The target was a TusA family sulfurtransferase from an Anaerolineales bacterium.

Target sequence: MTNTPKPDQTIDLTGLRCPNLVIAIIAALRPMRHPQILQVIANDLTAPSNVSAWARQSGHALLEMYEENGRFIFYLQRAQHVSAASPSFNQQEAL

Starting antibody Fv: VH: EVQLQQSGPVLVKPGASVKISCKASGYFAKIGQFHWVRQSNGKSLEWIGRIYLTSGRTSYKHNFKDKASLTVDKSSSTAYMELHSLTSEDSAVYYCARIMFAYWGQGTTLTVSS VL: QAVVTQESALTTSPGETVTLTCRSSTGAVTTSHYANWVQEKPDHLFTGLIAGTTKRHPGVPARFSGSLIGDKAALTITGAQTEDEAIYFCALEYSSTRVFGGGTKLTVL

The two are predicted to dock like this:
């Protein structure tokens, strides 16, 4: 039936736009370990496509995206190993 | 590319039920929610409800709570709306929409004729 | 049972600035109504323009902007173009539901 993930960490990135939005997500995931889940709150309207593409490229799993109160709420599961093919930002996760 | 492909037009008699589909493709196909909206009388839009693709959780406008039933198939990224106890007042074009109404399906025309 | 009200029709000319409004029967429109603006072009071609009162969807021309003006949500087209001739709907969020306005038919002559 319903399967809302319980997050291990939550960050509110309201007001951030890409690329700074994805940079902040990378930084938040860095201390986390598989199978931990990060909840991300954002209102950048490019976030669904940019976060989805980045998750696919990085190997992190995008489990859910909700729309509530003018915001997107993403649930990202930390990968066991992270691809180095992340967007061109100052930080990349490596394992 | 984001696309929403809806099922074809439907002609039914009063009292019938019908099931309309909306298949998502592209980056968002596996996540997010589907809104359902109808356009009656050539202009007015009514929000019917929404359903989350992954959890199946729903929310309905009060006046549609007994008229519409929303479901999803996660494996095919397809949302469904079943409409019950149809009357001529339910004749409209029905749309699915996603990502805060950014993307819309092509519409499904429902005609309920006596 | 909120009612959302829009101008039924407006006429403008290419290059002019036009503002469409969206009023709530419950009182002043605020950022908590998360206003959306949607464009309908001929043959039922719907596209989202604005979400969250002010934010443009990706690919929407910069001439479209959303705001609050007085008690209403507003869609402003700065430098209207002939392809902007369309019907424009606003939607306001009330708790967990949405209510659309009746739509504004914009004519660009």

All structures and changes in binding described here were computed, and none was checked by experiment.

The first variant combined heavy Y52A with light K55A (numbered sequentially along each chain) and scored above the starting design, becoming the reference. Heavy Ala52 still touched target Tyr66 but lacked the tyrosine's hydrogen bond to the Glu67 backbone, and heavy Gln33 shifted from target Glu67 to Tyr66. Light Ala55 kept target Leu45 and lost Asn43. Lost contacts do not readily explain a gain, though smaller side chains may have eased the fit.

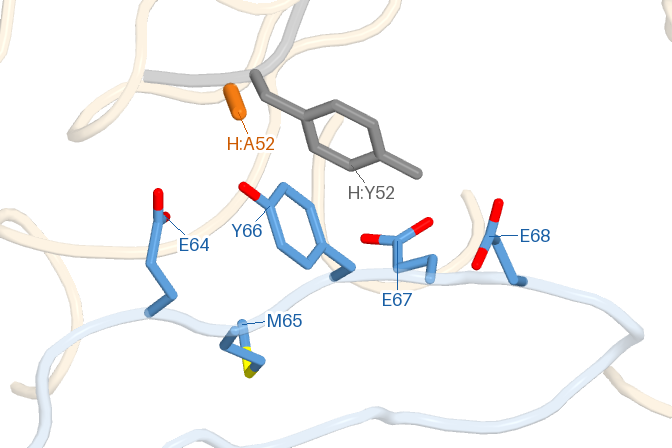
Heavy Y52A beside target Tyr66 and Glu67, with the old side chain gray, the new one orange and target residues blue. These views use one predicted model apiece and draw its polar contacts as dashes; the text goes by what most predictions agree on, which may be fewer bonds.

Heavy A52Y with heavy I99L was expected to reduce affinity greatly. Heavy Leu99 retained target Pro48 and the backbone hydrogen bond to Glu67, but traded Phe72 for Met65. Leucine branches farther from the backbone than isoleucine, so shape may have mattered. Heavy Tyr52 also bonded to target Glu68 as heavy Gln33 returned to Glu67, leaving the cause uncertain.

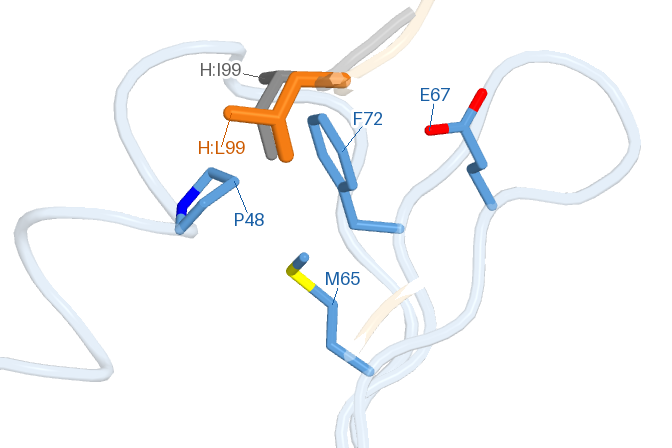
Heavy I99L among target Pro48, Met65, Glu67 and Phe72.

Pairing heavy F28G with heavy A52Y scored below the reference. Heavy Phe28 had rested against target Pro48 and Ser49, whereas glycine only grazed Ser52 and may have loosened the loop. Heavy Tyr52 contacted target Tyr66, as alanine had, and heavy Gln33 again moved to Glu67.

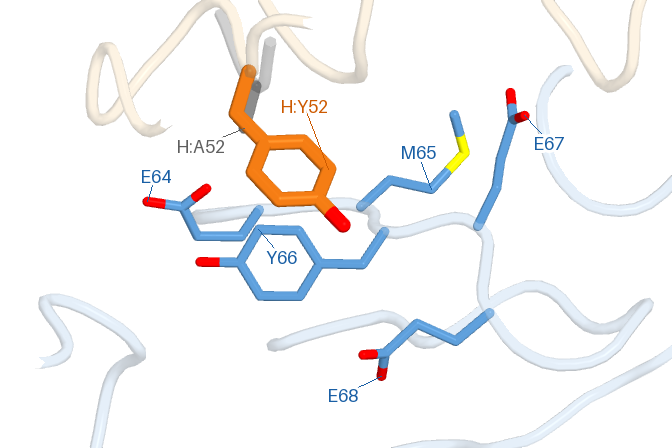
Heavy A52Y beside the target stretch from Glu64 to Glu68.

Heavy A52Y together with light R56F was predicted to be harmful. Light position 56 only brushed target Leu45 with either side chain. Heavy Gln33 once more left target Tyr66 for Glu67, and heavy Ile31 lost target Met65, making the tyrosine the likelier cause.

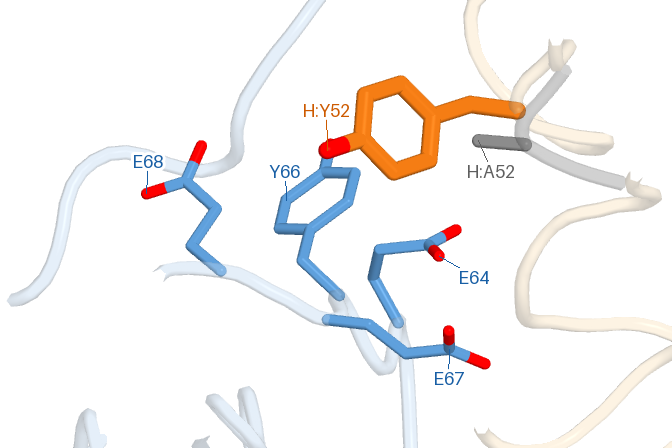
Heavy A52Y near target Glu64, Tyr66, Glu67 and Glu68.

The substitutions heavy F28D and heavy T54V were expected to enhance affinity, and both entered the reference. Heavy Val54 stayed against target Glu64 without threonine's hydrogen bond, suggesting that nonpolar contact sufficed there. Heavy Asp28 made no lasting contact, but heavy Tyr27 picked up target Pro48, which the phenylalanine had covered. Neither substitution could be credited alone.

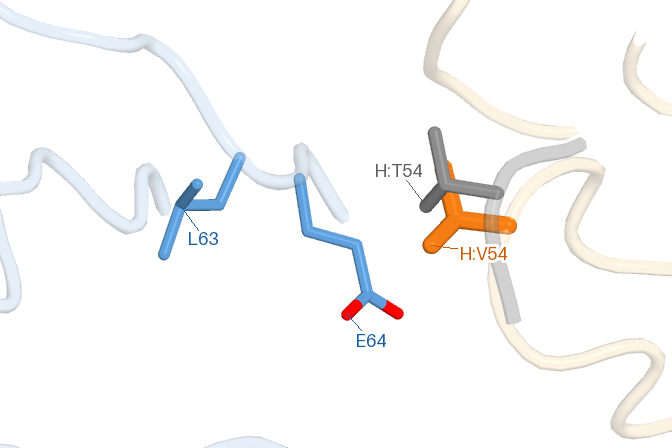
Heavy T54V next to target Leu63 and Glu64.

A variant carrying heavy I99G and light A51H scored far below the reference. The complex could not be modelled reliably, so its contacts were unknown. Glycine removed the side chain that had met target Pro48 and Phe72, while histidine added bulk where light Ala51 had met target Leu45. Either might have disrupted the fit.

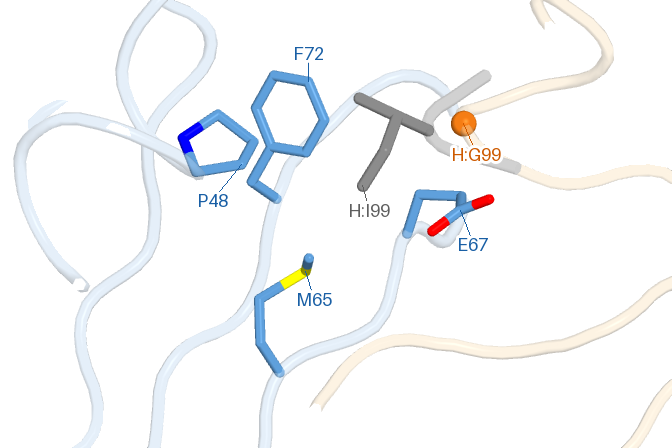
Heavy I99G with target Pro48, Met65, Glu67 and Phe72.

Heavy Q33D plus heavy M100L was predicted to be harmless but no better, and was not kept. Heavy Asp33 bonded to the backbone of target Glu67 while approaching its negative charge, effects that may have cancelled. Heavy Leu100 lost target Arg71 but preserved Gly70, Phe72 and the backbone hydrogen bond to Glu67.

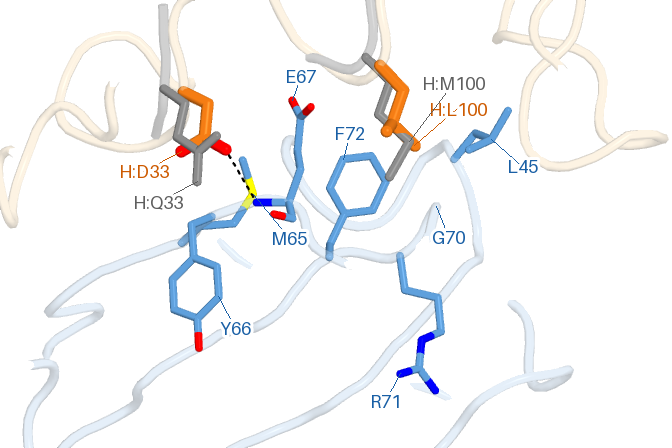
Heavy M100L and Q33D around target Tyr66, Glu67, Gly70 and Phe72.

With heavy S55D and light P58A, predicted affinity fell sharply. Heavy Asp55 still bonded to target Tyr66, but lost Thr2 and sat near Glu64, where like charges probably repelled. Light Pro58 had lain against target Leu45 and Thr46, whereas alanine merely skimmed Thr46. Both sites offered plausible causes.

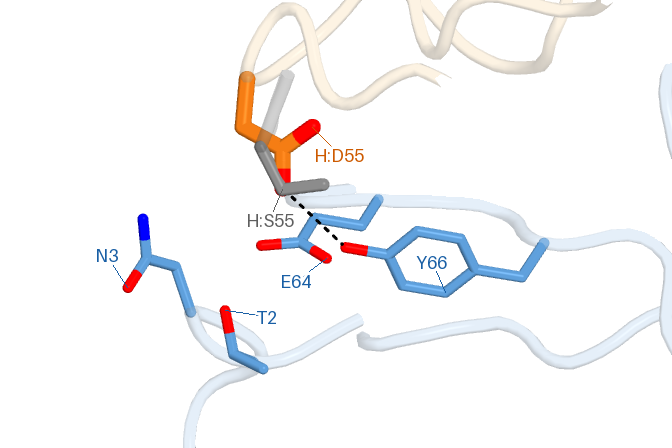
Heavy S55D near target Thr2, Asn3, Glu64 and Tyr66.

Heavy Q33W and light H57M together scored below the reference. The tryptophan kept target Tyr66 and added contact with Glu67, including a hydrogen bond to its backbone. The methionine nearly lost target Leu45, which histidine had covered. That loss may have outweighed the additions, or the tryptophan may have been too bulky.

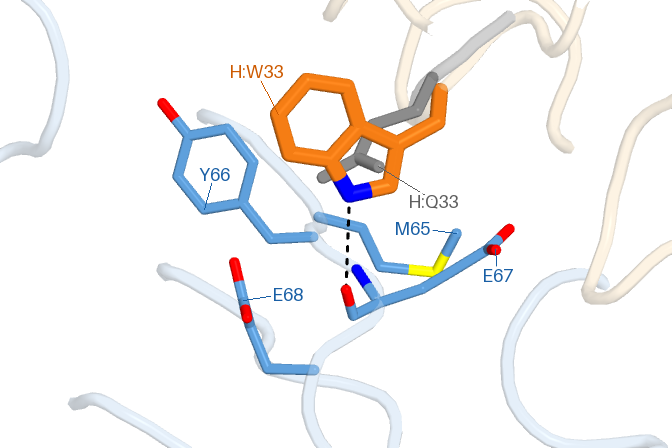
Heavy Q33W beside target Tyr66 and Glu67.

The combination of heavy S55N and heavy R57Q was predicted to be very harmful. Heavy Asn55 kept the bond to target Tyr66 and added one to the Asn3 backbone, but heavy Gln57 lost arginine's bond to target Thr4. Heavy Tyr27 also slipped from target Pro48 and Ser49 to Ala53. Removing a positive charge near the target's acidic strand may have contributed.

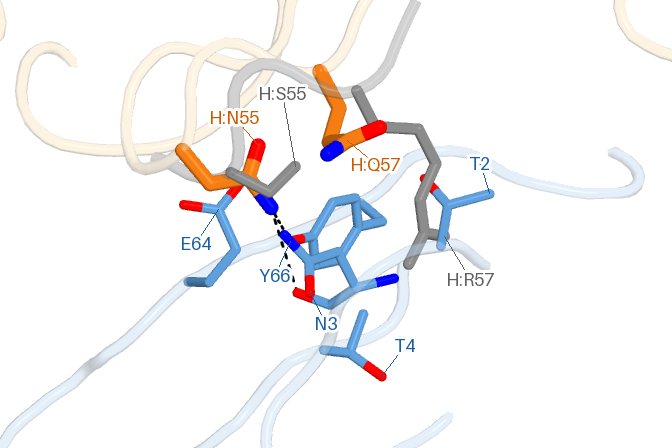
Heavy S55N and R57Q with target Thr2, Asn3, Thr4 and Tyr66.

Heavy Y27V with heavy H35F was predicted to be helpful, and this variant became the reference. Heavy Val27 settled against Ser49, Ser52 and Ala53 on the target helix, while heavy Asp28 took over target Pro48. Heavy Phe35 replaced a hydrogen bond to target Glu67 with simple contact. A closer fit at either site could have explained the gain.

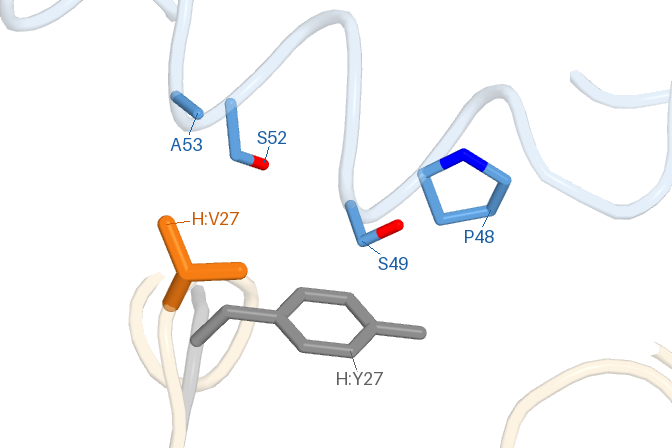
Heavy Y27V at target Pro48, Ser49, Ser52 and Ala53.

Heavy G32K and heavy S55P scored about level with the reference, which stayed unchanged. Heavy Lys32 touched target Glu64 and bonded to it through the backbone. Heavy Pro55 exchanged the hydrogen bond to target Tyr66 for contact with that residue and a backbone bond to Thr4. Serine's bond thus appeared replaceable.

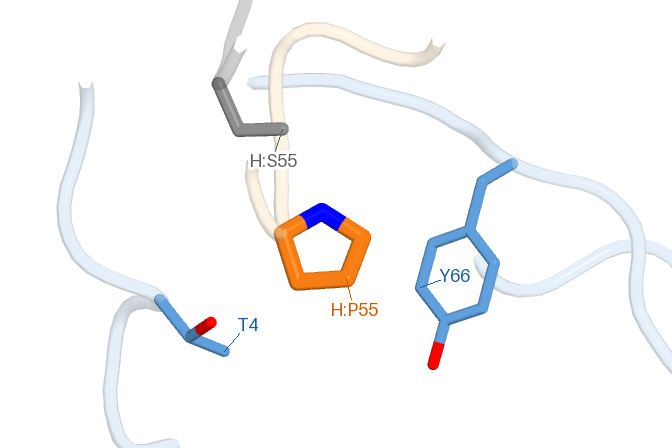
Heavy S55P near target Thr4 and Tyr66, with the old binder superimposed on the new pose.

Combining heavy A52L with light Y34V was expected to leave affinity much the same, and neither was retained. Heavy Leu52 still met target Tyr66. Light Val34 kept contact with target Asn69 but lost Gly70 and the bond to the Asn69 backbone. Either those interactions mattered little or the leucine compensated.

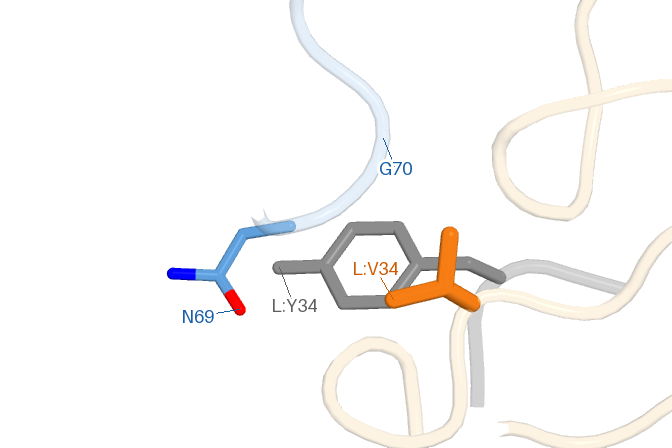
Light Y34V beside target Asn69 and Gly70.

Heavy D28F and heavy A52Y, both returns to starting residues, scored below the reference. Heavy Phe28 regained target Ser49 and heavy Tyr52 bonded to the target's Glu67 backbone. However, heavy Val27 lost target Ser52 and Ala53, and heavy Gln33 again left target Tyr66. The larger rings may have displaced their neighbours.

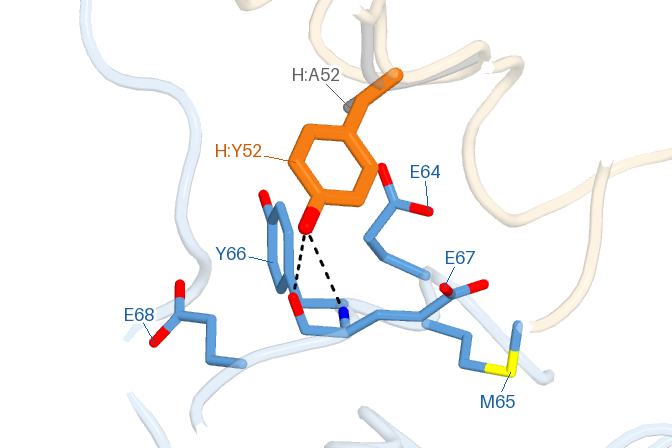
Heavy A52Y alongside target Met65, Tyr66 and Glu67.

Heavy I31V with heavy I99Y was expected to reduce affinity. Heavy Val31 preserved contact with target Leu62, Glu64 and Met65. Heavy Tyr99 exchanged target Phe72 for Met65, just as leucine had, pointing to position 99 as the more probable cause.

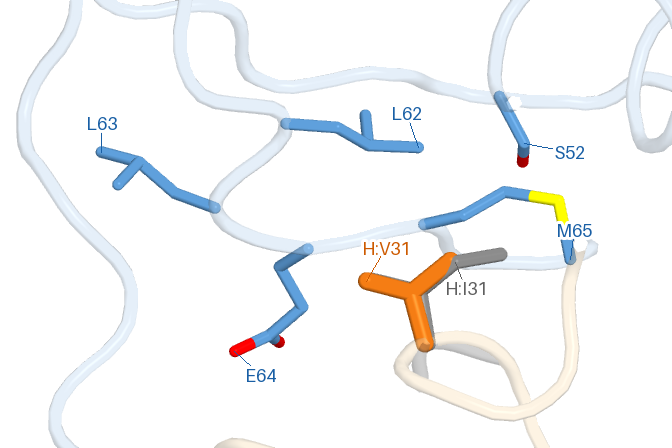
Heavy I31V near target Leu62, Glu64 and Met65.

Heavy S55F plus heavy G56V was predicted to be neutral and was not adopted. Heavy Phe55 spread across target Asn3, Thr4, Pro5, Leu63, Glu64 and Tyr75, while heavy Val56 hardly reached the target. Meanwhile, heavy Val27 lost its hold on the target helix, perhaps offsetting the new contacts.

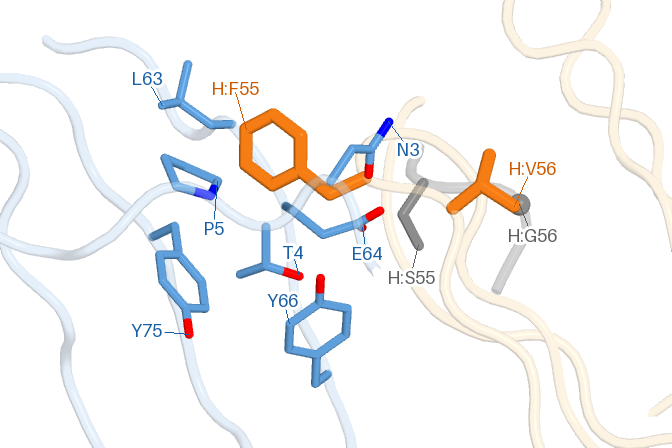
Heavy S55F and G56V among target Asn3, Thr4, Pro5, Glu64 and Tyr75.

The best design overall carried heavy Y27V, F28D, H35F, Y52A and T54V, with light K55A. It scored far above the start, and its interface was predicted with confidence.

Final design: VH: EVQLQQSGPVLVKPGASVKISCKASGVDAKIGQFFWVRQSNGKSLEWIGRIALVSGRTSYKHNFKDKASLTVDKSSSTAYMELHSLTSEDSAVYYCARIMFAYWGQGTTLTVSS VL: QAVVTQESALTTSPGETVTLTCRSSTGAVTTSHYANWVQEKPDHLFTGLIAGTTARHPGVPARFSGSLIGDKAALTITGAQTEDEAIYFCALEYSSTRVFGGGTKLTVL

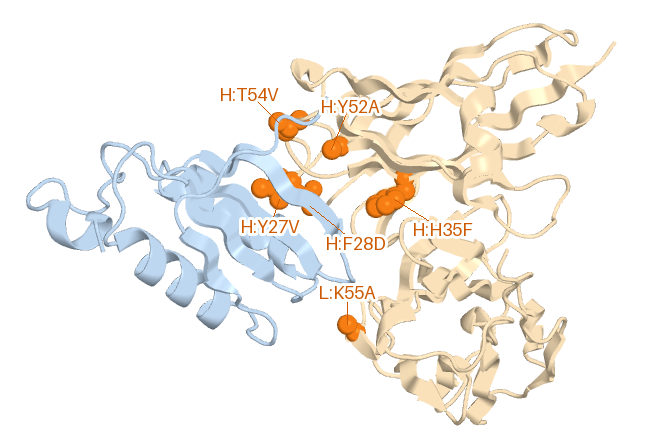
The final complex, with the target pale blue, the binder pale orange and side chains that differ from the start as orange spheres.

The predictions favored a binder that followed the target strand from Leu62 to Glu67 and covered the nearby nonpolar residues. Heavy Ile99 met target Pro48 and Phe72, and heavy position 100 accepted methionine or leucine, with both positions bonding to target Glu67 through the backbone. Along the strand, the favored heavy residues were mostly nonpolar: Ile31, Phe35, Val54, and alanine or leucine at 52. At the helix, compact heavy Val27 beside Asp28 was preferred. Light Ala51, Ala55, His57 and Pro58 surrounded target Leu45.

The predictions argued against tyrosine at heavy 52, replacing heavy Ile99, thinning the contacts around target Leu45, and making heavy positions 55 to 57 more negative. Because substitutions always came in pairs, each preference remained an inference. Overall, a fit that held the helix and strand at once appeared to count for more than extra hydrogen bonds or bulk.